Editing a nanobody against ribosomal protein uL29

The target is large ribosomal subunit protein uL29 from a Deltaproteobacteria bacterium.

Target sequence: MKAREFRNMDPEQIKNEIRNLKESLFKLRFQHFTGQLDNPMKLRNTRRDLARAYTVLREKLGQKDISNKKSK

Starting nanobody, numbered sequentially along its chain: EVQLVESGGGLVQPGGSLRLSCAASGRSISDFDMAWFRQAPGQEREFVAGISWSGRIRLYADSVRGRFTNSRDNSKNTLYLQMNSLRAEDTAVYYCAAEDLDLFTDGPLDFDFDYWGQGTLVTVSS

The predicted pose of the binder on its target:
């Protein structure tokens, strides 16, 4: 999903998409860990979409950075 | 700033059943993907079962598929693990773990969960 598509959403819609992306990532990470993931591009693309969603959300909220990032 | 407390462990004979509970406090479990892990003596900690924040994705290690069922009850802020047809190799300390959906992570593919309980011992022995 391109950043333009996220920019057409309000912040609540973006947060919902982030939750759905994280749910997909939960399954893909498990499939990758167990050797069951036949298309590693799905994992990479999901991580990219998640990063794009956070970038656009941060822009719409007027924050310099989303302070909820993990320290690791 | 969520605390996870497991309970329900104990001694059970092979073929028996136990239900583990993981009570959360401080925040709603609706904000987390959650999982059960276990660690036997001399072994590395291993994934047992996972459940997504919505409950739509439920994952199981091959060694427990068909015998264990995880579930969540957001109204009680509790994660459950129903363990049936228990075997000696299921003996371990069982841990509840939670991954915070409000934190951004670009982390690797490991199971590096944000919050952990202290564990509950399950012993399967005759």
């Amino acid at each position: 999903m391109k950043a333009r598509e996220f920019r057409n959403m309000d912040p609540e819609q973006i947060k919902n998409e982030i939750r759905n992306l994280k749910e997909s990532l939960f399954k893909l990470r498990f499939q990758h860990f167990t050797g069951q993931l036949d298309n590693p591009m799905k994992l990479r693309n999901t991580r990219r979409d998640l990063a794009r969603a956070y970038t656009v959300l941060r822009e719409k909220l007027g924050q310099k950075d989303i302070s909820n990032k993990k320290s690791k | 700033e969520v605390q996870l407390v497991e309970s329900g462990g104990g001694l059970v004979q092979p073929g028996g059943s136990l239900r583990l509970s993981c009570a959360a406090s401080g925040r709603s479990i609706s904000d987390f993907d959650m999982a059960w892990f276990r660690q036997a003596p001399g072994q590395e900690r291993e994934f047992v079962a996972g459940i997504s924040w919505s409950g739509r994705i439920r994952l199981y290690a091959d060694s427990v598929r068909g015998r264990f069922t995880n579930s969540r009850d957001n109204s009680k802020n509790t994660l459950y693990l129903q363990m049936n047809s228990l075997r000696a190799e299921d003996t371990a300390v069982y841990y509840c773990a939670a991954e915070d959906l409000d934190l951004f992570t670009d982390g690797p593919l490991d199971f590096d969960f944000d919050y952990w309980g202290q564990g509950t011992l399950v012993t399967v022995s005759s």

All structures and effects on binding described here are computed, and none has been checked by experiment.

Round 1 changes the binder's Ile57 to Arg. The isoleucine, in CDR2, lies against Glu23 and Lys27 on a target helix. Predicted affinity falls sharply, and the starting design remains the running best. The variant cannot be placed reliably on the target, so its contacts are unknown. A long, positive side chain may be hard to accommodate beside the target's Lys27.

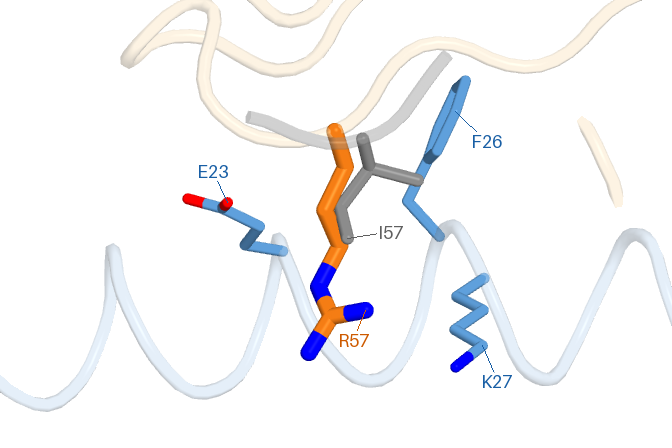
Ile57 to Arg near target Glu23, Phe26 and Lys27, with the old side chain gray, the new one orange and target residues blue. Throughout, dashed lines are the polar contacts of just the one model drawn; the description keeps to bonds found in a majority of the models.

Round 2 changes the same CDR2 residue, Ile57, to Val, again beside target Glu23 and Lys27. Predicted binding is improved, and this variant becomes the running best. Valine keeps both contacts with one carbon fewer, while the binder's Phe111 gains contact with target Phe26 and Arg29. The smaller side chain may let the binder settle closer to the helix.

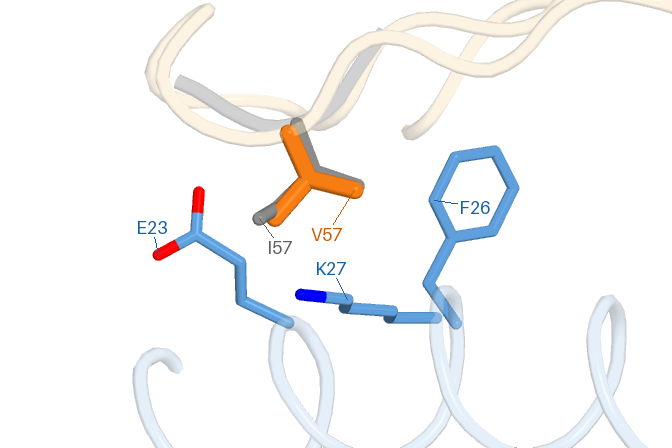
Ile57 to Val, shown with target Glu23, Phe26 and Lys27.

Round 3 changes Phe111 to Lys in CDR3, where the ring nestles among target Phe26, Arg29, Phe30 and Phe33. The modelled interaction gets weaker, so Phe111 stays. Lysine finds no lasting contact, and new contacts elsewhere in CDR3 do not compensate. A flexible, charged chain is probably a poor substitute for a ring among three phenylalanines and an arginine.

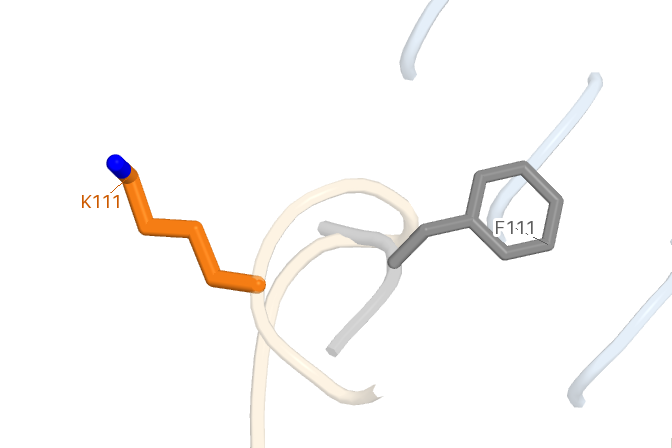
Phe111 to Lys, with the old binder laid onto the new pose and no target residue near enough to draw.

Round 4 changes Leu59 to Ile. This CDR2 leucine rests on target Phe26 and Phe30. The edit is predicted to be harmful and is dropped. Isoleucine reaches only Phe30, and the binder's Arg56 no longer leans on target Glu23. Since the two isomers are similarly hydrophobic, shape is the likely cause: isoleucine branches nearer the backbone.

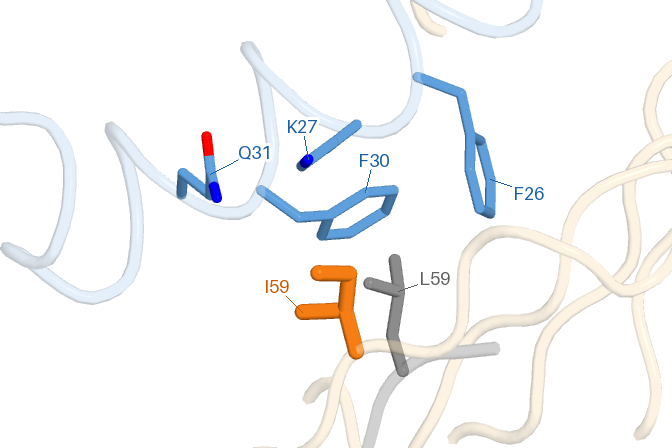
Leu59 to Ile, shown with target Phe26, Lys27, Phe30 and Gln31.

Round 5 combines Asp31 to Val in CDR1 with Asp112 to Tyr in CDR3. Asp31 forms a salt bridge with target Arg19, whereas Asp112 only grazes target Lys70. Predicted affinity falls, and neither edit is kept. Tyr112 is just as peripheral, but Val31 has no stable partner, and the binder's Ser30, Trp53 and Leu101 each lose a contact with Arg19. The salt bridge may hold that arginine in place for its other partners, although the two edits are not tested separately.

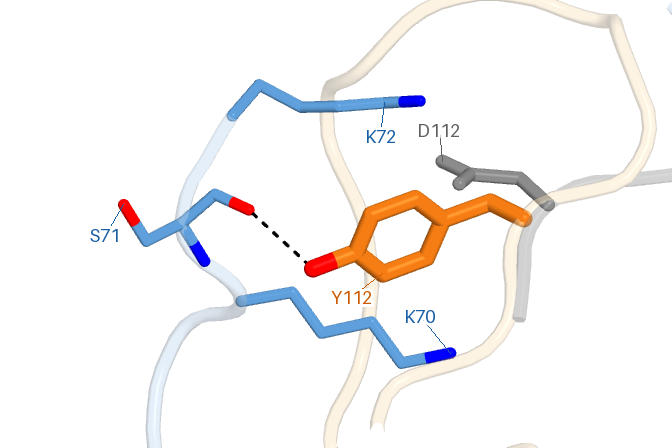
Asp112 to Tyr near target Lys70, Ser71 and Lys72, with the old binder laid onto the new pose.

Round 6 changes Phe104 to Asn. This CDR3 residue touches target Leu50, Tyr54 and Lys69, and its backbone hydrogen-bonds with the backbone of target Asn68 and Lys70. Predicted binding is essentially unchanged, and the running best stands. Asparagine merely brushes target Tyr54 and Arg58, and a salt bridge from the binder's Glu99 to Lys70 disappears. These contacts near the target's tail apparently contribute little.

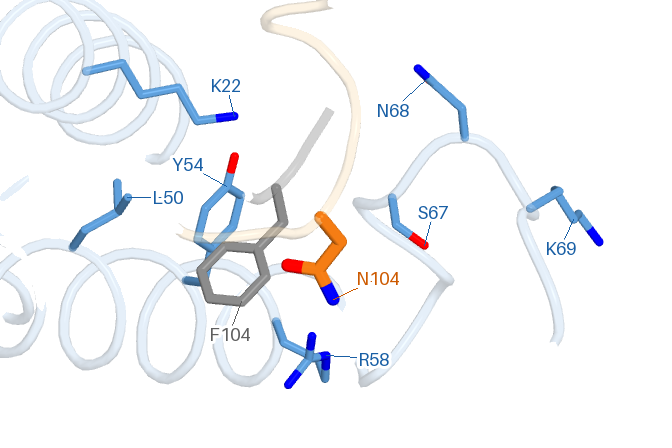
Phe104 to Asn, with target residues including Leu50, Tyr54, Arg58 and Lys69.

Round 7 pairs Gly55 to Val in CDR2 with Leu101 to Val in CDR3. Gly55 sits at the fringe of target Glu23. Leu101 lies along target Arg19 and Lys22 and hydrogen-bonds to Lys22 through its backbone. The modelled interaction gets much weaker, and both edits are discarded. Val55 makes no steady contact, while Val101 keeps the hydrogen bond but loses the side-chain packing. Valine may be too short at 101 or may strain the loop at 55, and the pair cannot distinguish these explanations.

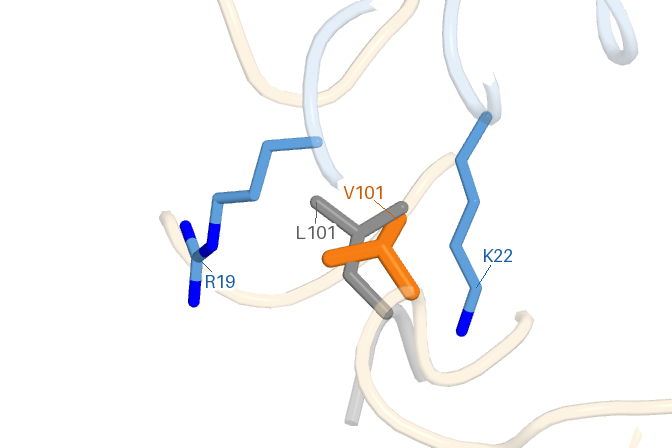
Leu101 to Val, shown with target Arg19 and Lys22.

Round 8 changes Phe104 to Tyr, adding a hydroxyl to the ring that meets target Leu50, Tyr54 and Lys69. The edit is predicted to be harmless but brings no gain, so it is not adopted. Tyrosine retains only the Lys69 contact, which again suggests that the others are dispensable.

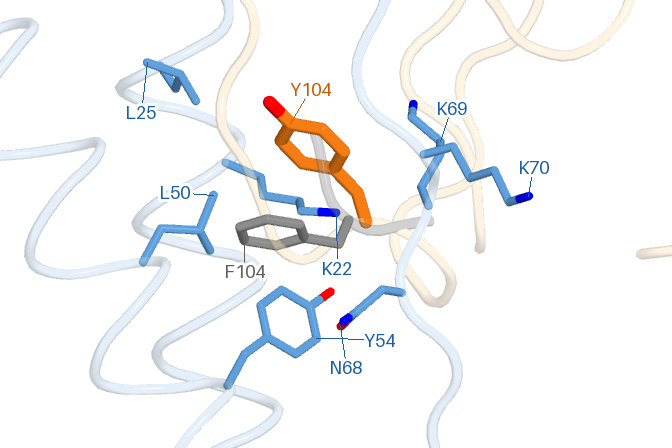
Phe104 to Tyr, with target residues including Leu50, Tyr54 and Lys69.

Round 9 changes Phe104 to Trp, bringing a larger ring to target Leu50, Tyr54 and Lys69. Predicted affinity holds about level, and Phe104 remains. Tryptophan preserves the Tyr54 and Lys69 contacts and the backbone hydrogen bonds, while the binder's Phe111 loses touch with target Phe33. There seems to be room for extra bulk here, but no reward for it.

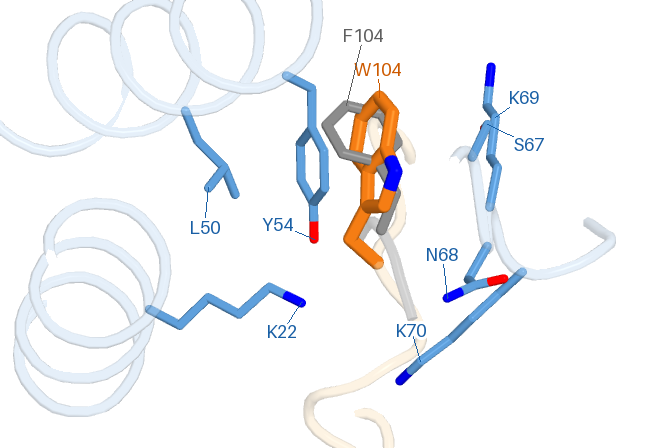
Phe104 to Trp, with target residues including Tyr54, Asn68, Lys69 and Lys70.

Round 10 changes Val57 to His at the CDR2 site facing target Glu23 and Lys27. Predicted binding is greatly reduced, so valine is retained. Histidine keeps both contacts, reaches target Phe26 and hydrogen-bonds to Glu23, as the binder's Trp53 now does too. However, the binder's Arg56 loses its salt bridge to Glu23, and both it and Ser52 stop packing against that residue. The ring probably disturbs the network around the glutamate. Taken with the arginine and isoleucine results, this points to a preference for a small, nonpolar residue at 57.

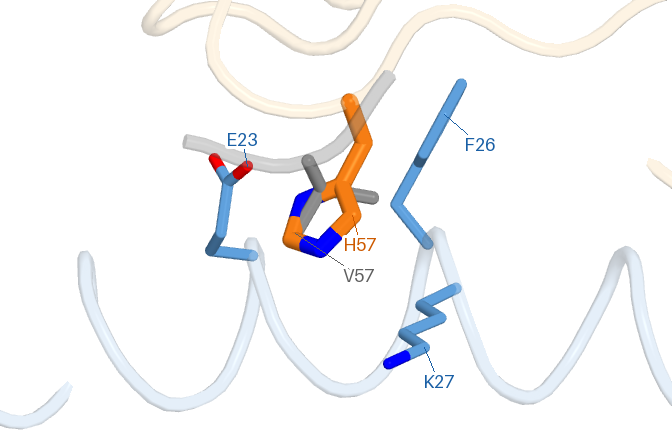
Val57 to His, shown with target Glu23, Phe26 and Lys27.

Round 11 changes Gly55 to Arg in CDR2, where the glycine hardly reaches target Glu23. The modelled interaction is about as strong as before, and the edit is left behind. Arginine finds no regular partner. Elsewhere, CDR3 gains two hydrogen bonds, while the binder's Ser52 and Phe111 lose contact with target Phe26. Position 55 can evidently hold a large side chain, which shifts suspicion in round 7 toward Val101, though a branched valine at 55 could behave differently.

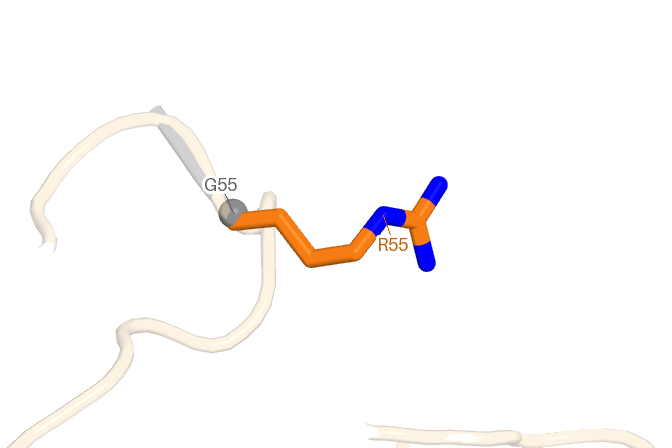
Gly55 to Arg, with no target residue near enough to draw.

Round 12 combines Asp33 to Gly in CDR1 with Thr105 to Val in CDR3. Asp33 sits against target Phe26, and Thr105 has only a glancing contact with target Lys70. Predicted affinity falls steeply, and the pair is set aside. No dependable binding arrangement emerges, so contacts cannot explain the result. Glycine might leave a gap beside Phe26 or loosen CDR1, but a contribution from Val105 cannot be excluded.

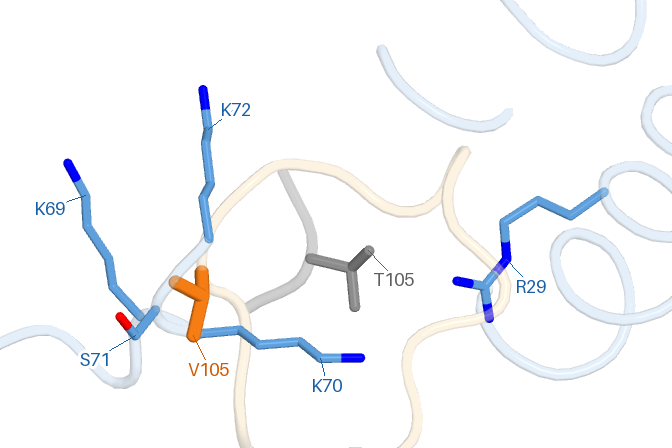
Thr105 to Val near target Arg29, Lys69 and Lys70, with the variant laid onto the earlier design's pose.

Round 13 changes Phe104 to Met, putting a flexible chain where the ring touches target Leu50, Tyr54 and Lys69. Predicted binding stays much the same, as does the running best. Methionine contacts only Tyr54. The backbone of the binder's Leu103 gains a hydrogen bond to that tyrosine, and Glu99 loses its salt bridge to target Lys70. This end of the loop seems to have several comparable arrangements.

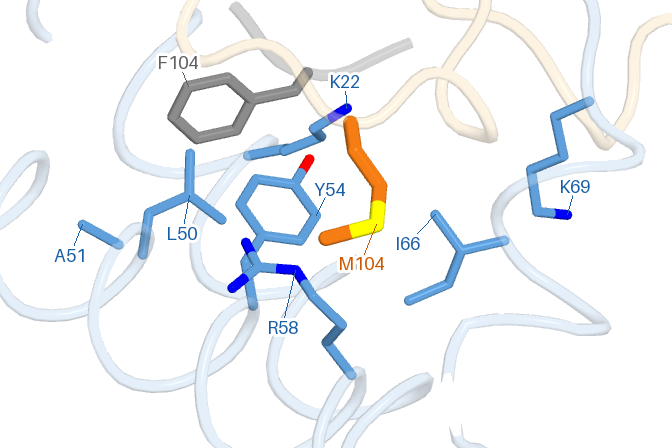
Phe104 to Met, with target residues including Leu50, Tyr54 and Lys69.

Round 14 makes two CDR3 edits, Leu101 to Arg and Phe104 to Asp. The leucine covers target Arg19 and Lys22, and the phenylalanine meets target Leu50, Tyr54 and Lys69. Together the edits are predicted to be very harmful, and neither is carried forward. Arg101 gives up leucine's contacts and lies near the like charge of target Arg29, while Asp104 has no consistent contact. The binder's Ser30 and Glu99 also lose their bonds to target Arg19 and Lys70, respectively. Lost packing and repulsion at 101 are plausible causes, but aspartate at 104 is never tested alone.

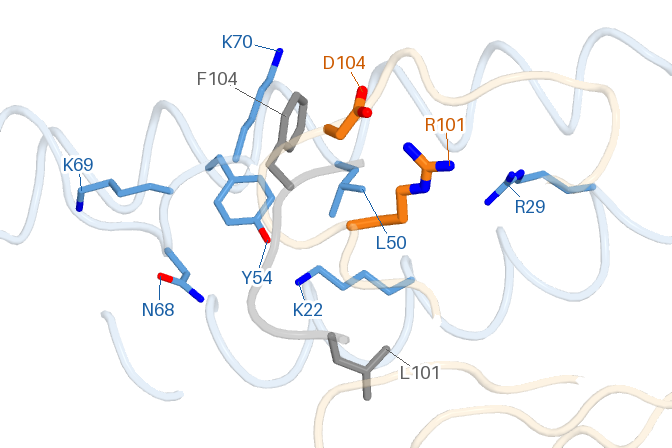
Leu101 to Arg and Phe104 to Asp, with target residues including Lys22, Arg29, Tyr54 and Lys69.

Round 15 combines Leu59 to Phe with Phe111 to Trp. Both original residues touch target Phe26 and Phe30, and Phe111 also reaches target Arg29 and Phe33. Predicted binding is reduced, so the originals stay. Phe59 keeps leucine's contacts, but Trp111 touches only Phe30 and Phe33, and the binder's Ser52 slips off Phe26. Two enlarged side chains may crowd this aromatic patch, though their separate effects are unknown.

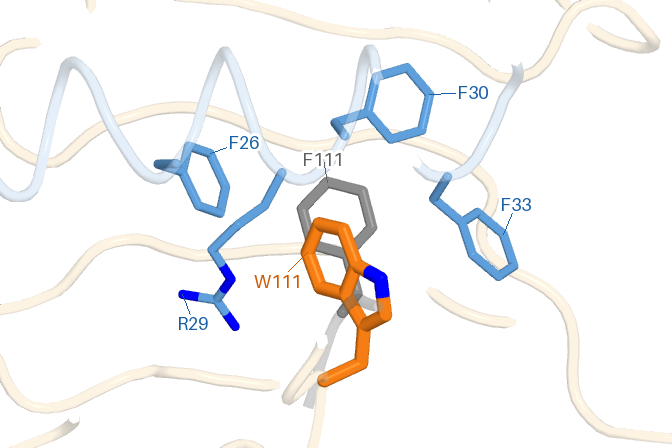
Phe111 to Trp, shown with target Phe26, Arg29, Phe30 and Phe33.

Round 16 pairs Asp33 to His with Phe104 to Tyr. The CDR1 aspartate adjoins target Phe26, and the CDR3 phenylalanine contacts target Leu50, Tyr54 and Lys69. Predicted affinity rises, and both edits join Val57 in the new running best. His33 lies against target Glu23 and Phe26 and hydrogen-bonds to the backbone of target Lys22. Tyr104 only skims target Tyr54, Lys69 and Lys70, and the binder's Glu99 loses its bridge to Lys70. Because Tyr104 alone makes no difference in round 8, histidine is the likely source of the gain. It offers a ring to Phe26 and removes a negative charge near Glu23.

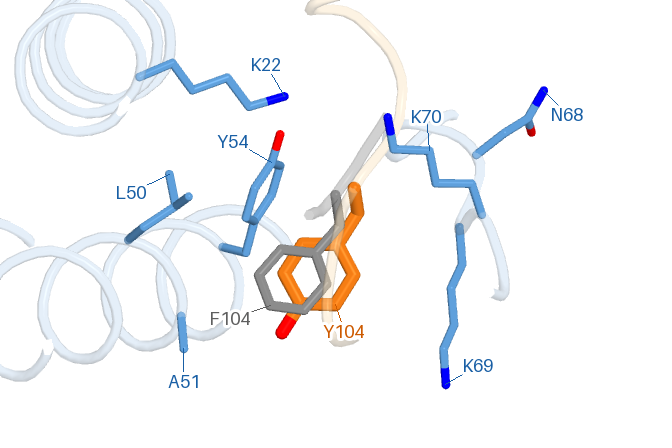
Phe104 to Tyr, with target residues including Tyr54, Lys69 and Lys70.

Round 17 changes Tyr104 to Trp, replacing a residue in light contact with target Tyr54, Lys69 and Lys70. There is no appreciable change in predicted binding, and tyrosine stays. The tryptophan touches target Lys72, and its backbone hydrogen-bonds to target Lys22 and Tyr54, but the binder's Asp102 loses a salt bridge with target Arg19. The gains and the loss may roughly cancel.

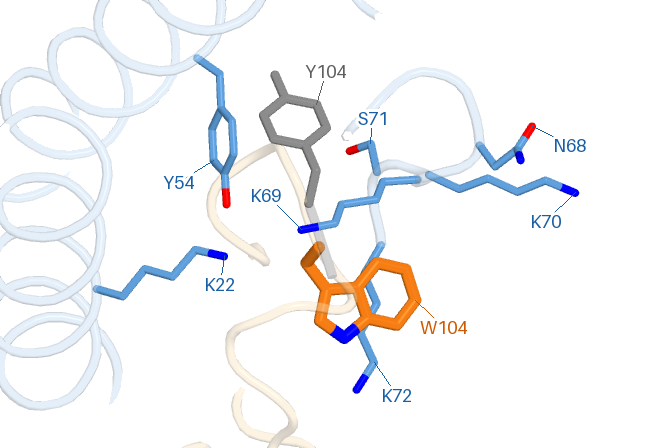
Tyr104 to Trp, with target residues including Lys22, Tyr54 and Lys72.

Round 18 changes Thr105 to Leu in CDR3, where the threonine now has no persistent contact with the target. The edit is predicted to be harmless, without improving on the running best, and is not kept. Leucine reaches target Tyr54 and Lys69, another hint that packing in this region adds little.

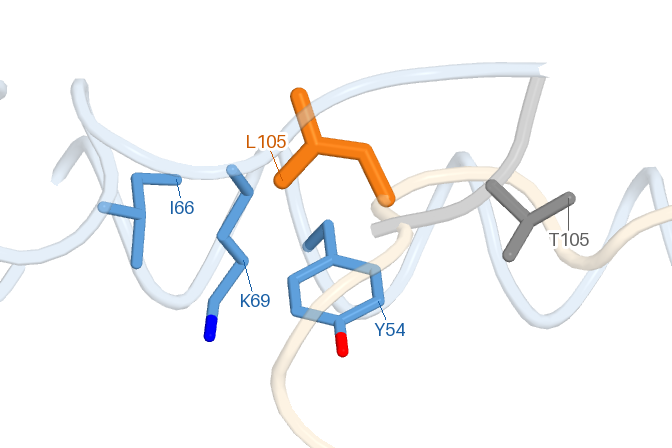
Thr105 to Leu near target Tyr54, Ile66 and Lys69, with the old binder laid onto the new pose.

The best design overall comes from round 16 and carries Asp33 to His, Ile57 to Val and Phe104 to Tyr. Its predicted binding is much improved over the start, although confidence in the modelled interface is only moderate.

Final sequence: EVQLVESGGGLVQPGGSLRLSCAASGRSISDFHMAWFRQAPGQEREFVAGISWSGRVRLYADSVRGRFTNSRDNSKNTLYLQMNSLRAEDTAVYYCAAEDLDLYTDGPLDFDFDYWGQGTLVTVSS

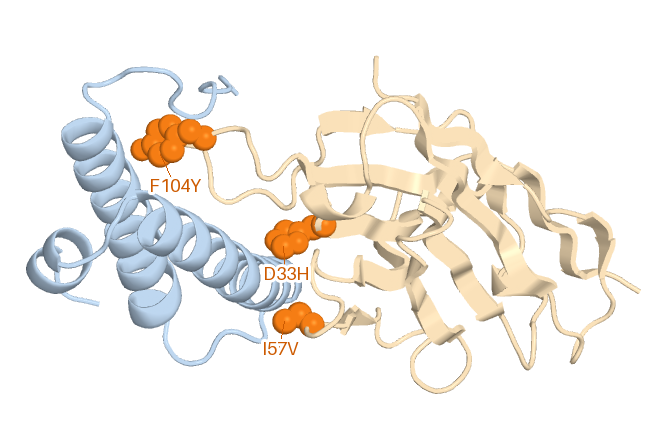
The whole final complex, with the target pale blue, the binder pale orange and the side chains that differ from the start as orange spheres.

The predictions favor a binder that closely fits the target's helical face from Arg19 to Phe33. At the polar end, target Arg19 is met by acidic side chains at binder positions 31 and 102, and Leu101 lies along Arg19 and Lys22. Target Glu23 takes hydrogen bonds from the binder's Ser52 and Ser54 and a salt bridge from Arg56. Beside this network, the models prefer a small, nonpolar valine at 57 and, most likely, histidine at 33.

At the aromatic end, target Phe26, Phe30 and Phe33 call for hydrophobic partners of the right shape. Leu59 and Phe111 fare better than the replacements tried, and are supported by the binder's Phe47 and Phe113, with Glu99 pairing with target Arg29. Binder positions 55, 104 and 105 tolerate the single edits tried but gain nothing from them.

The predictions argue against large polar residues at 57, isoleucine at 59 and lysine at 111. With less certainty, because the evidence comes from paired edits, they also disfavor removing the acid at 31, placing glycine at 33, shortening or charging Leu101, and enlarging 59 and 111 together.